# A nanobody against a cupin type-2 domain-containing protein

The starting design is a nanobody (VHH) that sits along a strand of its target, a cupin type-2 domain-containing protein. All structures and outcomes here are computed predictions, with no experiment behind them.

Target: MADGGMTVTKFESKSHNNPDEVRSPDKTRVEVVRLPGFTLGRLNMEPGWKWSECVKPVVKTDSCQVSHVGYVVSGTLTVKMNDGTQKTFEPGTSYTIPPGHDAWVEGNERFVCIEVMSAEQFAKPA

Starting design: EVQLVESGGGVVQPGGSLRLSCVASRITVSSTDMAWYRQTPGNQRDWLATILDSGRTLYADSVKGRFTVSRDNAKNTVYLQMNSLRPEDTALYYCRDRANDYWGQGTLVTVSS

Numbering runs sequentially along each chain rather than following an antibody scheme. The binder's CDR3 lies against target residues Gly84 to Lys87, and framework Tyr37 hydrogen-bonds to target Gln86. CDR1 reaches the backbone of target Thr88, while CDR2 gathers around target Glu90 and touches Thr76 and Glu106. Each binder mutant is compared with the reference, the best design so far.

## The CDR loops along the target strand

What is the effect of p.Ser54Asn with p.Arg98Ile on binding?

Prediction: Negative. In the reference, CDR2 Ser54 hydrogen-bonds to target Glu90, and CDR3 Arg98 lies against target Gln86, pairing backbone to backbone. The mutant cannot be placed reliably, so its contacts are unknown.

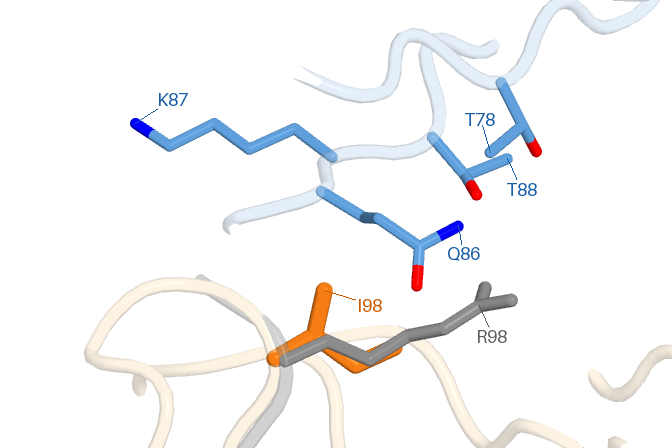
p.Arg98Ile overlaid on the earlier pose near target Gln86 and Thr88, with the old side chain gray, the new orange and target residues blue. In every panel, a dashed line is a polar contact in that particular model; a bond that most other predictions lack is treated as absent in the text.

Does p.Ser54Asp with p.Arg98Asn tend to improve or spoil binding?

Prediction: It tends to spoil it. Again no dependable pose emerges. Aspartate replaces a hydroxyl bonded to target Glu90 and might repel that acid.

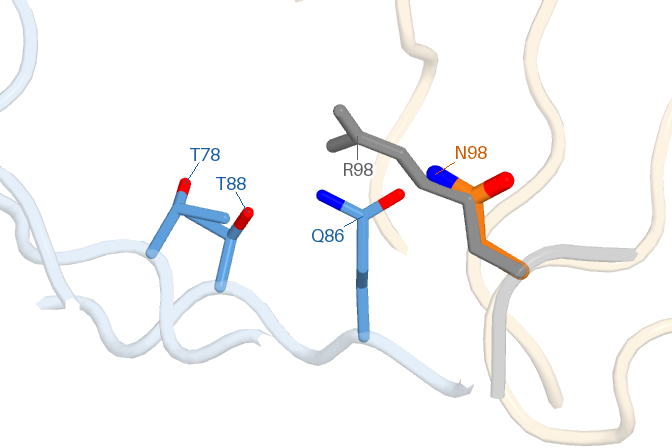
p.Arg98Asn overlaid on the earlier pose near target Gln86 and Thr88.

If built, would p.Asp33Asn with p.Arg98Glu beat the reference?

Prediction: Most likely yes, by a wide margin. The pose shifts, and Glu98 now rests against target Lys87, hydrogen-bonding to it through backbone and also to the Thr88 backbone. CDR1 Asn33 keeps the bond Asp33 made to that same backbone. An acid plausibly suits the lysine, though neither substitution is tested alone.

Binder Tyr37 gains contacts with target Thr85 and the Gln86 backbone, and binder Gln44 meets target Asp83. Binder Arg56 loses its salt bridge to target Glu90, and binder Arg96 its bond to target Gly84. This mutant becomes the reference.

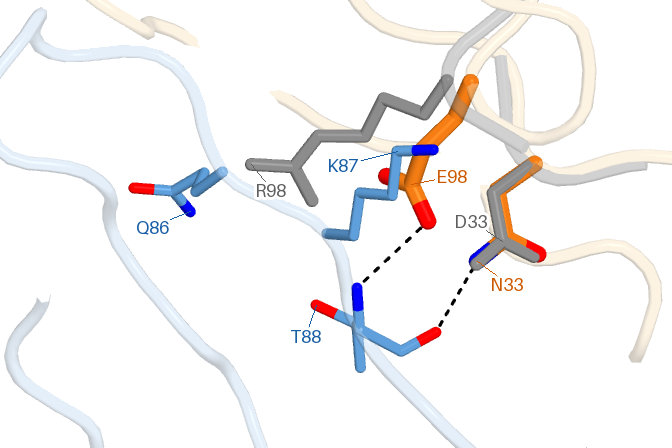
p.Arg98Glu and p.Asp33Asn by target Gln86, Lys87 and Thr88, with the old binder overlaid on the new pose.

What is the binding verdict on p.Asn33Ile with p.Leu52Phe?

Prediction: Unfavorable, with much weaker binding. The placement becomes uncertain. Isoleucine lacks the amide to bond to target Thr88, and phenylalanine may be too bulky where CDR2 Leu52 nestles against target Thr88 and Glu90.

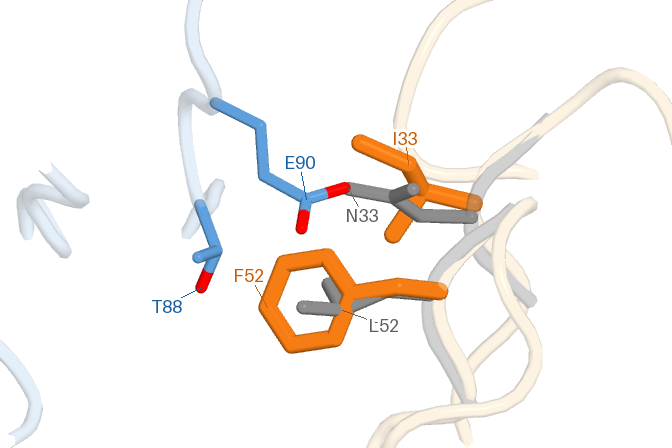
p.Leu52Phe and p.Asn33Ile overlaid on the earlier pose near target Thr88 and Glu90.

## CDR3 and its partners in CDR2

Does p.Arg96Asn with p.Ala99Met bind more tightly or more loosely?

Prediction: Neither; it binds about as well. Arg96 bonds to the target's Gln86 backbone but sits near the like charge of Lys87. Asn96 makes no lasting contact, so losing the bond and the repulsion may cancel out. Met99, like alanine, only grazes target Lys87. The reference stays.

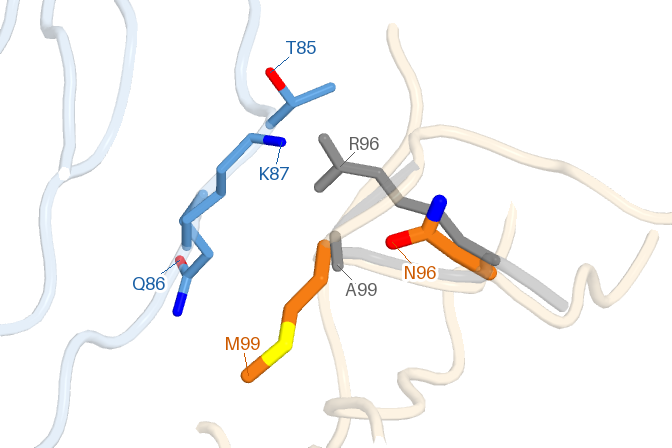
p.Arg96Asn and p.Ala99Met near target Thr85, Gln86 and Lys87.

How does p.Asp53Ile with p.Glu98Arg affect binding?

Prediction: Negatively. The binder adopts a different pose. Arg98 leaves target Lys87 and Thr88 for Trp49, Lys50, Trp104 and Val105, perhaps repelled by Lys87. Ile53 lies against target Gln86, whereas Asp53 sits near target Glu90.

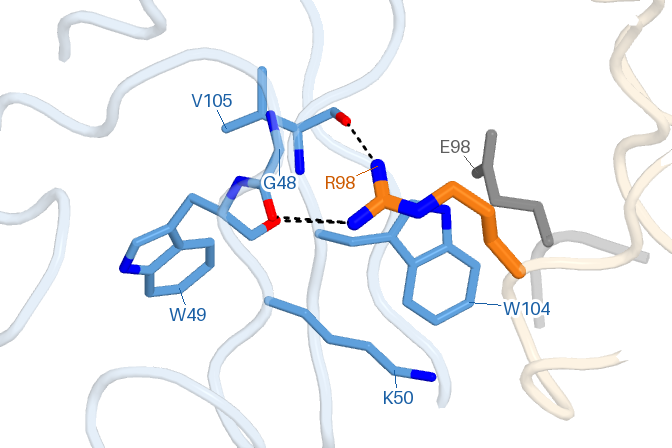
p.Glu98Arg by target Trp49, Lys50, Trp104 and Val105, with the old binder overlaid on the new pose.

Does p.Ser54Asp with p.Glu98Tyr help or harm binding?

Prediction: It harms it greatly. No trustworthy pose results. The pair introduces an acid where serine bonds to target Glu90 and removes the one beside target Lys87, and either could be responsible.

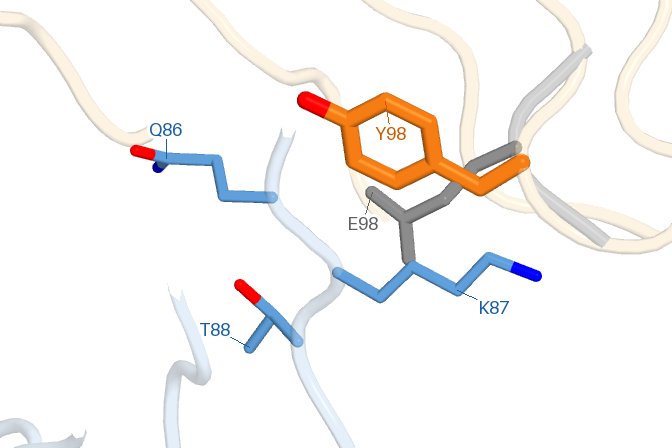
p.Glu98Tyr overlaid on the earlier pose near target Lys87 and Thr88.

Would p.Ser54Tyr with p.Glu98Leu outdo the reference?

Prediction: Probably not; it would fall far short. The model settles on no clear arrangement. Leucine cannot reproduce glutamate's side-chain bond to target Thr88, and tyrosine may overfill serine's place.

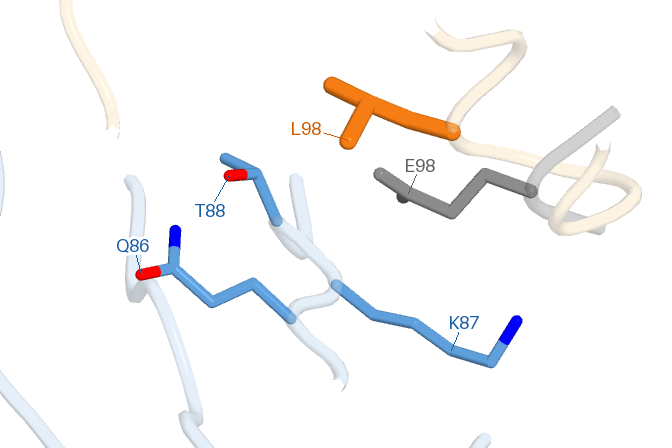
p.Glu98Leu near target Gln86, Lys87 and Thr88.

What is the verdict on p.Asp53Arg with p.Glu98Gln?

Prediction: Strongly unfavorable. Arginine could in principle attract target Glu90, and glutamine keeps glutamate's shape, yet the pose is unreliable. The charge at binder position 98 may matter, or Arg53 may be disruptive.

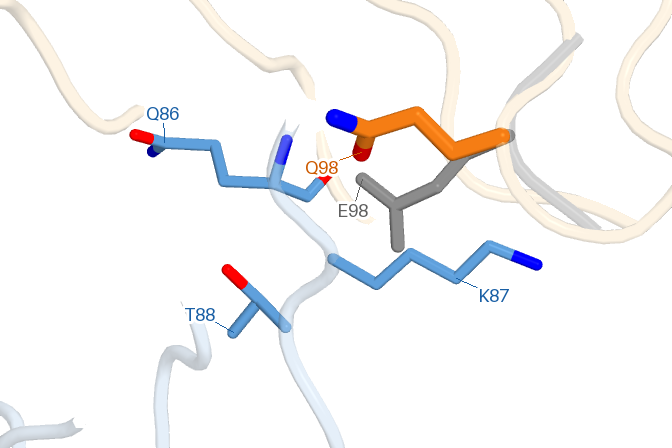
p.Glu98Gln overlaid on the earlier pose near target Lys87 and Thr88.

Is binding tighter or looser with p.Arg96Met and p.Glu98Thr?

Prediction: Far looser. The binder has no convincing placement. Methionine cannot make arginine's bond to target Gln86, while threonine is uncharged and may be too short to reach target Thr88.

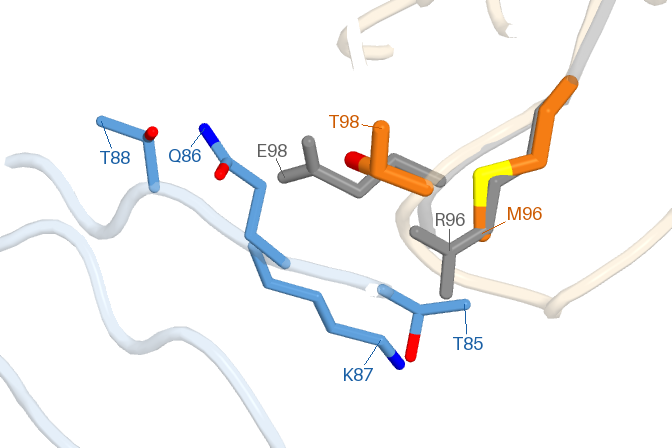
p.Glu98Thr and p.Arg96Met overlaid on the earlier pose near target Thr85 to Thr88.

What effect does p.Glu98Lys with p.Ala99Lys have?

Prediction: A strongly negative one. Both positions border target Lys87 in the reference, so charge repulsion is a reasonable guess, though the mutant's pose is too uncertain to confirm it.

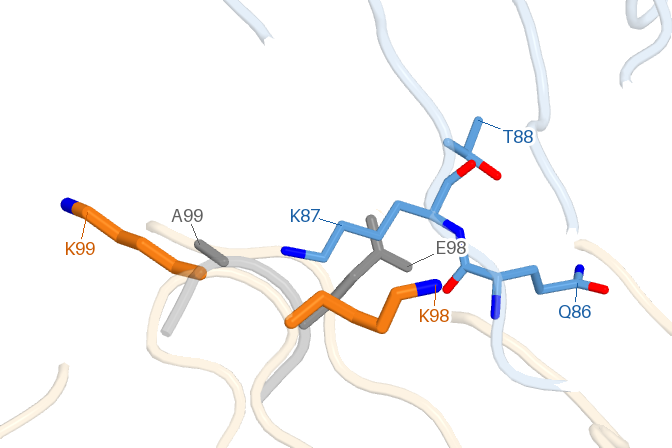
p.Glu98Lys and p.Ala99Lys overlaid on the earlier pose near target Lys87.

## Around target Thr85, Thr88 and Glu90

Does p.Asp53Ile with p.Arg96Tyr tend to improve or spoil binding?

Prediction: It tends to improve it. Ile53 only brushes target Glu90, removing a like-charge pairing. Tyr96 gives up arginine's bond to target Gln86 and its closeness to Lys87, and leans on target Thr85, which binder Trp103 no longer touches. Charge relief and the ring's packing may both contribute. This mutant becomes the reference.

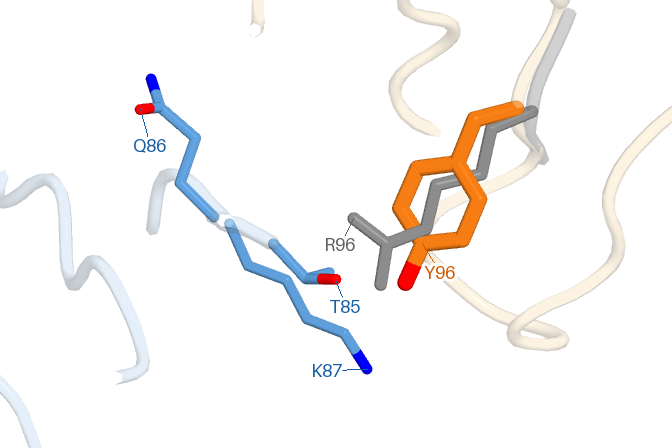
p.Arg96Tyr near target Thr85, Gln86 and Lys87.

Would p.Ile53Phe with p.Leu58Glu beat the reference?

Prediction: Probably not; it would trail badly. Phe53 makes fuller contact with target Glu90. CDR2 Leu58 lies against target Thr88 and Glu106, whereas Glu58 bonds to Thr88 but brings a like charge near Glu106, a plausible penalty. Binder Gln44 also loses its bond to the target's Asp83 backbone.

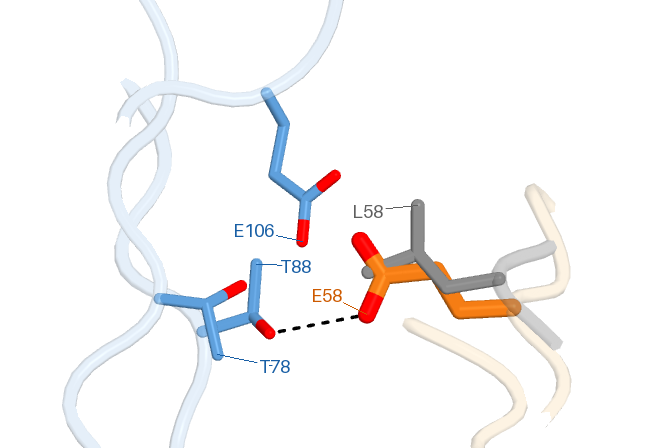
p.Leu58Glu near target Thr78, Thr88 and Glu106.

What is the binding verdict on p.Ser54Leu with p.Asp101Thr?

Prediction: Unfavorable, with weaker binding. Leu54 merely rests against target Glu90, where serine bonds through both backbone and side chain. CDR3 Thr101 reduces a salt bridge with target Lys87 to a hydrogen bond. Bonds from binder Gln44 to target Asp83 and binder Arg56 to target Thr76 also disappear.

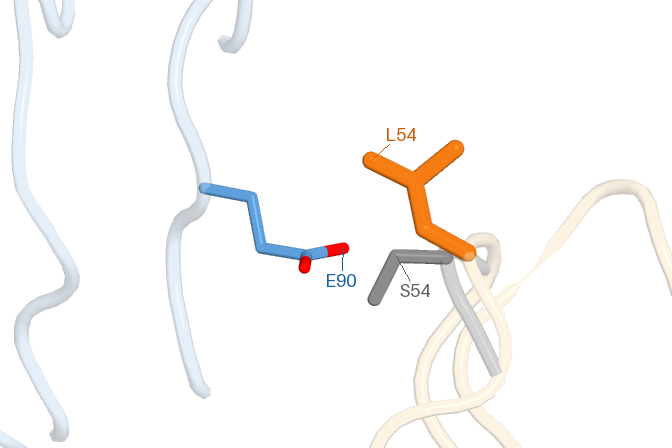
p.Ser54Leu beside target Glu90.

Does p.Leu58Asn with p.Tyr96Thr bind more tightly or more loosely?

Prediction: Much more loosely. Asn58 only skims target Thr78, Thr88 and Glu106, and Thr96 loses tyrosine's steady contact with target Thr85. Reduced packing is the likely cost, alongside binder Arg56 releasing target Thr76.

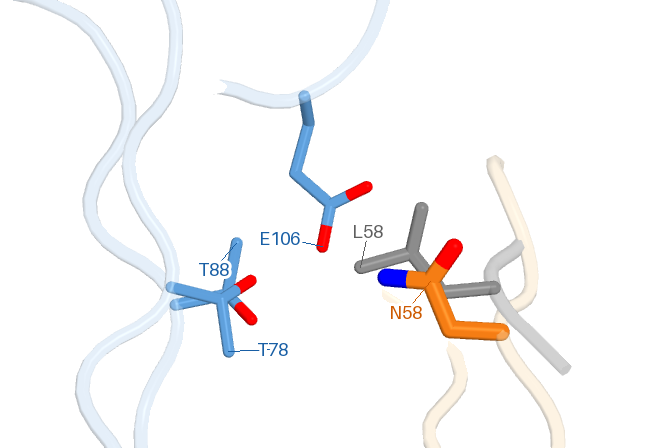
p.Leu58Asn near target Thr78, Thr88 and Glu106.

What does p.Asn33Ile with p.Tyr96Val do to binding?

Prediction: The effect is strongly negative. As with the earlier Ile33 mutant, no firm pose is found. Isoleucine's side chain cannot bond to target Thr88, and valine may not reach target Thr85.

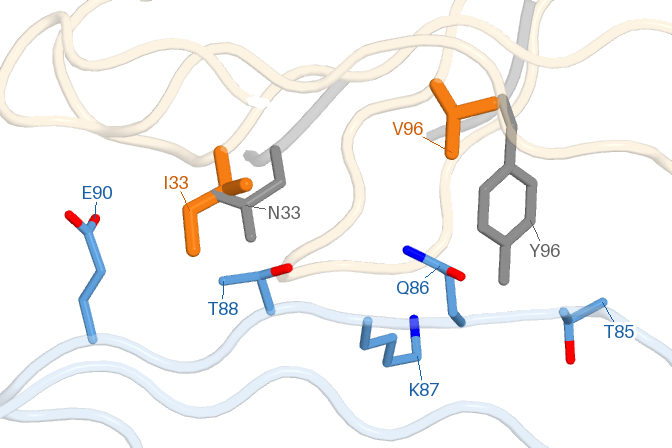
p.Asn33Ile and p.Tyr96Val near target Thr85 to Thr88 and Glu90.

Does p.Ser54Arg with p.Glu98Asp help or harm binding?

Prediction: It tends to harm it. Asp98 stays against target Lys87 and gains a salt bridge there, but loses the bond to the Thr88 backbone, perhaps through shorter reach. Arg54 touches target Glu90 without serine's hydrogen bonds. Binder Gln44 and Arg56 lose their bonds to target Asp83 and Thr76, respectively.

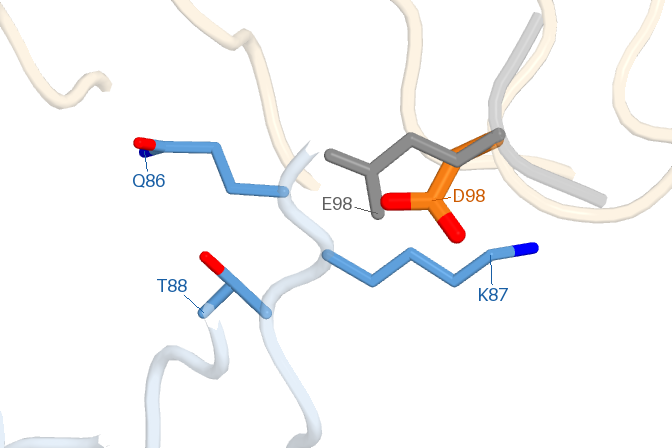
p.Glu98Asp near target Gln86, Lys87 and Thr88.

If built, would p.Leu52Ile with p.Leu58Ile surpass the reference?

Prediction: Probably not; it would fall far short. Like the leucines, Ile52 touches target Thr88 and Glu90, and Ile58 touches target Thr88 and Glu106. The contacts do not explain the drop.

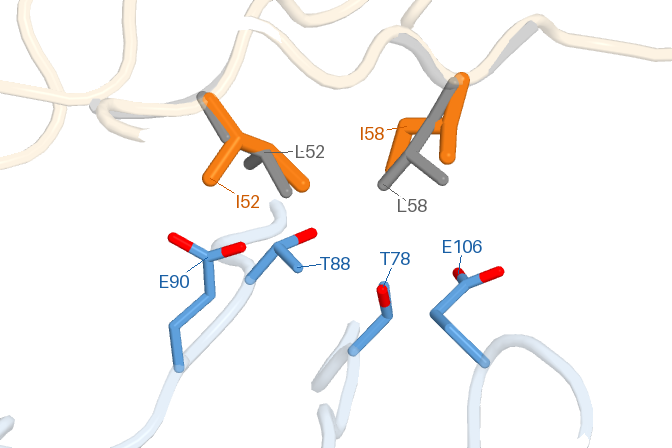
p.Leu58Ile and p.Leu52Ile near target Thr88, Glu90 and Glu106.

## What this target wants

The best design carries p.Asp33Asn, p.Asp53Ile, p.Arg96Tyr and p.Arg98Glu. It is predicted to bind far better than the starting design, with a confidently modelled interface.

Final design: EVQLVESGGGVVQPGGSLRLSCVASRITVSSTNMAWYRQTPGNQRDWLATILISGRTLYADSVKGRFTVSRDNAKNTVYLQMNSLRPEDTALYYCYDEANDYWGQGTLVTVSS

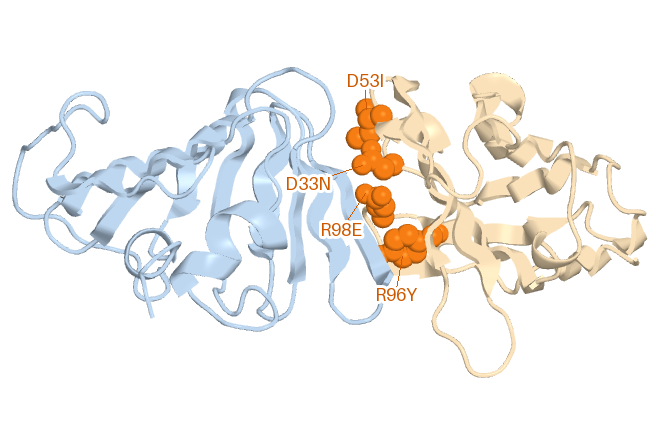
The final complex, with the target pale blue, the binder pale orange and side chains differing from the start as orange spheres.

Because substitutions come in pairs, preferences at individual positions are inferences. Along the target strand, the predictions favor binder Glu98 and Asp101 beside Lys87, Asn33 and Glu98 bonding to the Thr88 backbone, and Tyr96 against Thr85. The binder's framework contributes too, with Tyr37 and Trp47 at target Gln86 and Gln44 at target Asn82 and Asp83.

In CDR2, they favor a small hydroxyl at Ser54 for target Glu90, uncharged Ile53 nearby, Arg56 bonding to target Thr76, and leucines at 52 and 58 flanking target Thr88. They argue against positive charge beside target Lys87, acids near target Glu90 or Glu106, and isoleucine at binder position 33. Even conservative replacements of Glu98 or the leucines appear only in mutants predicted to bind less well.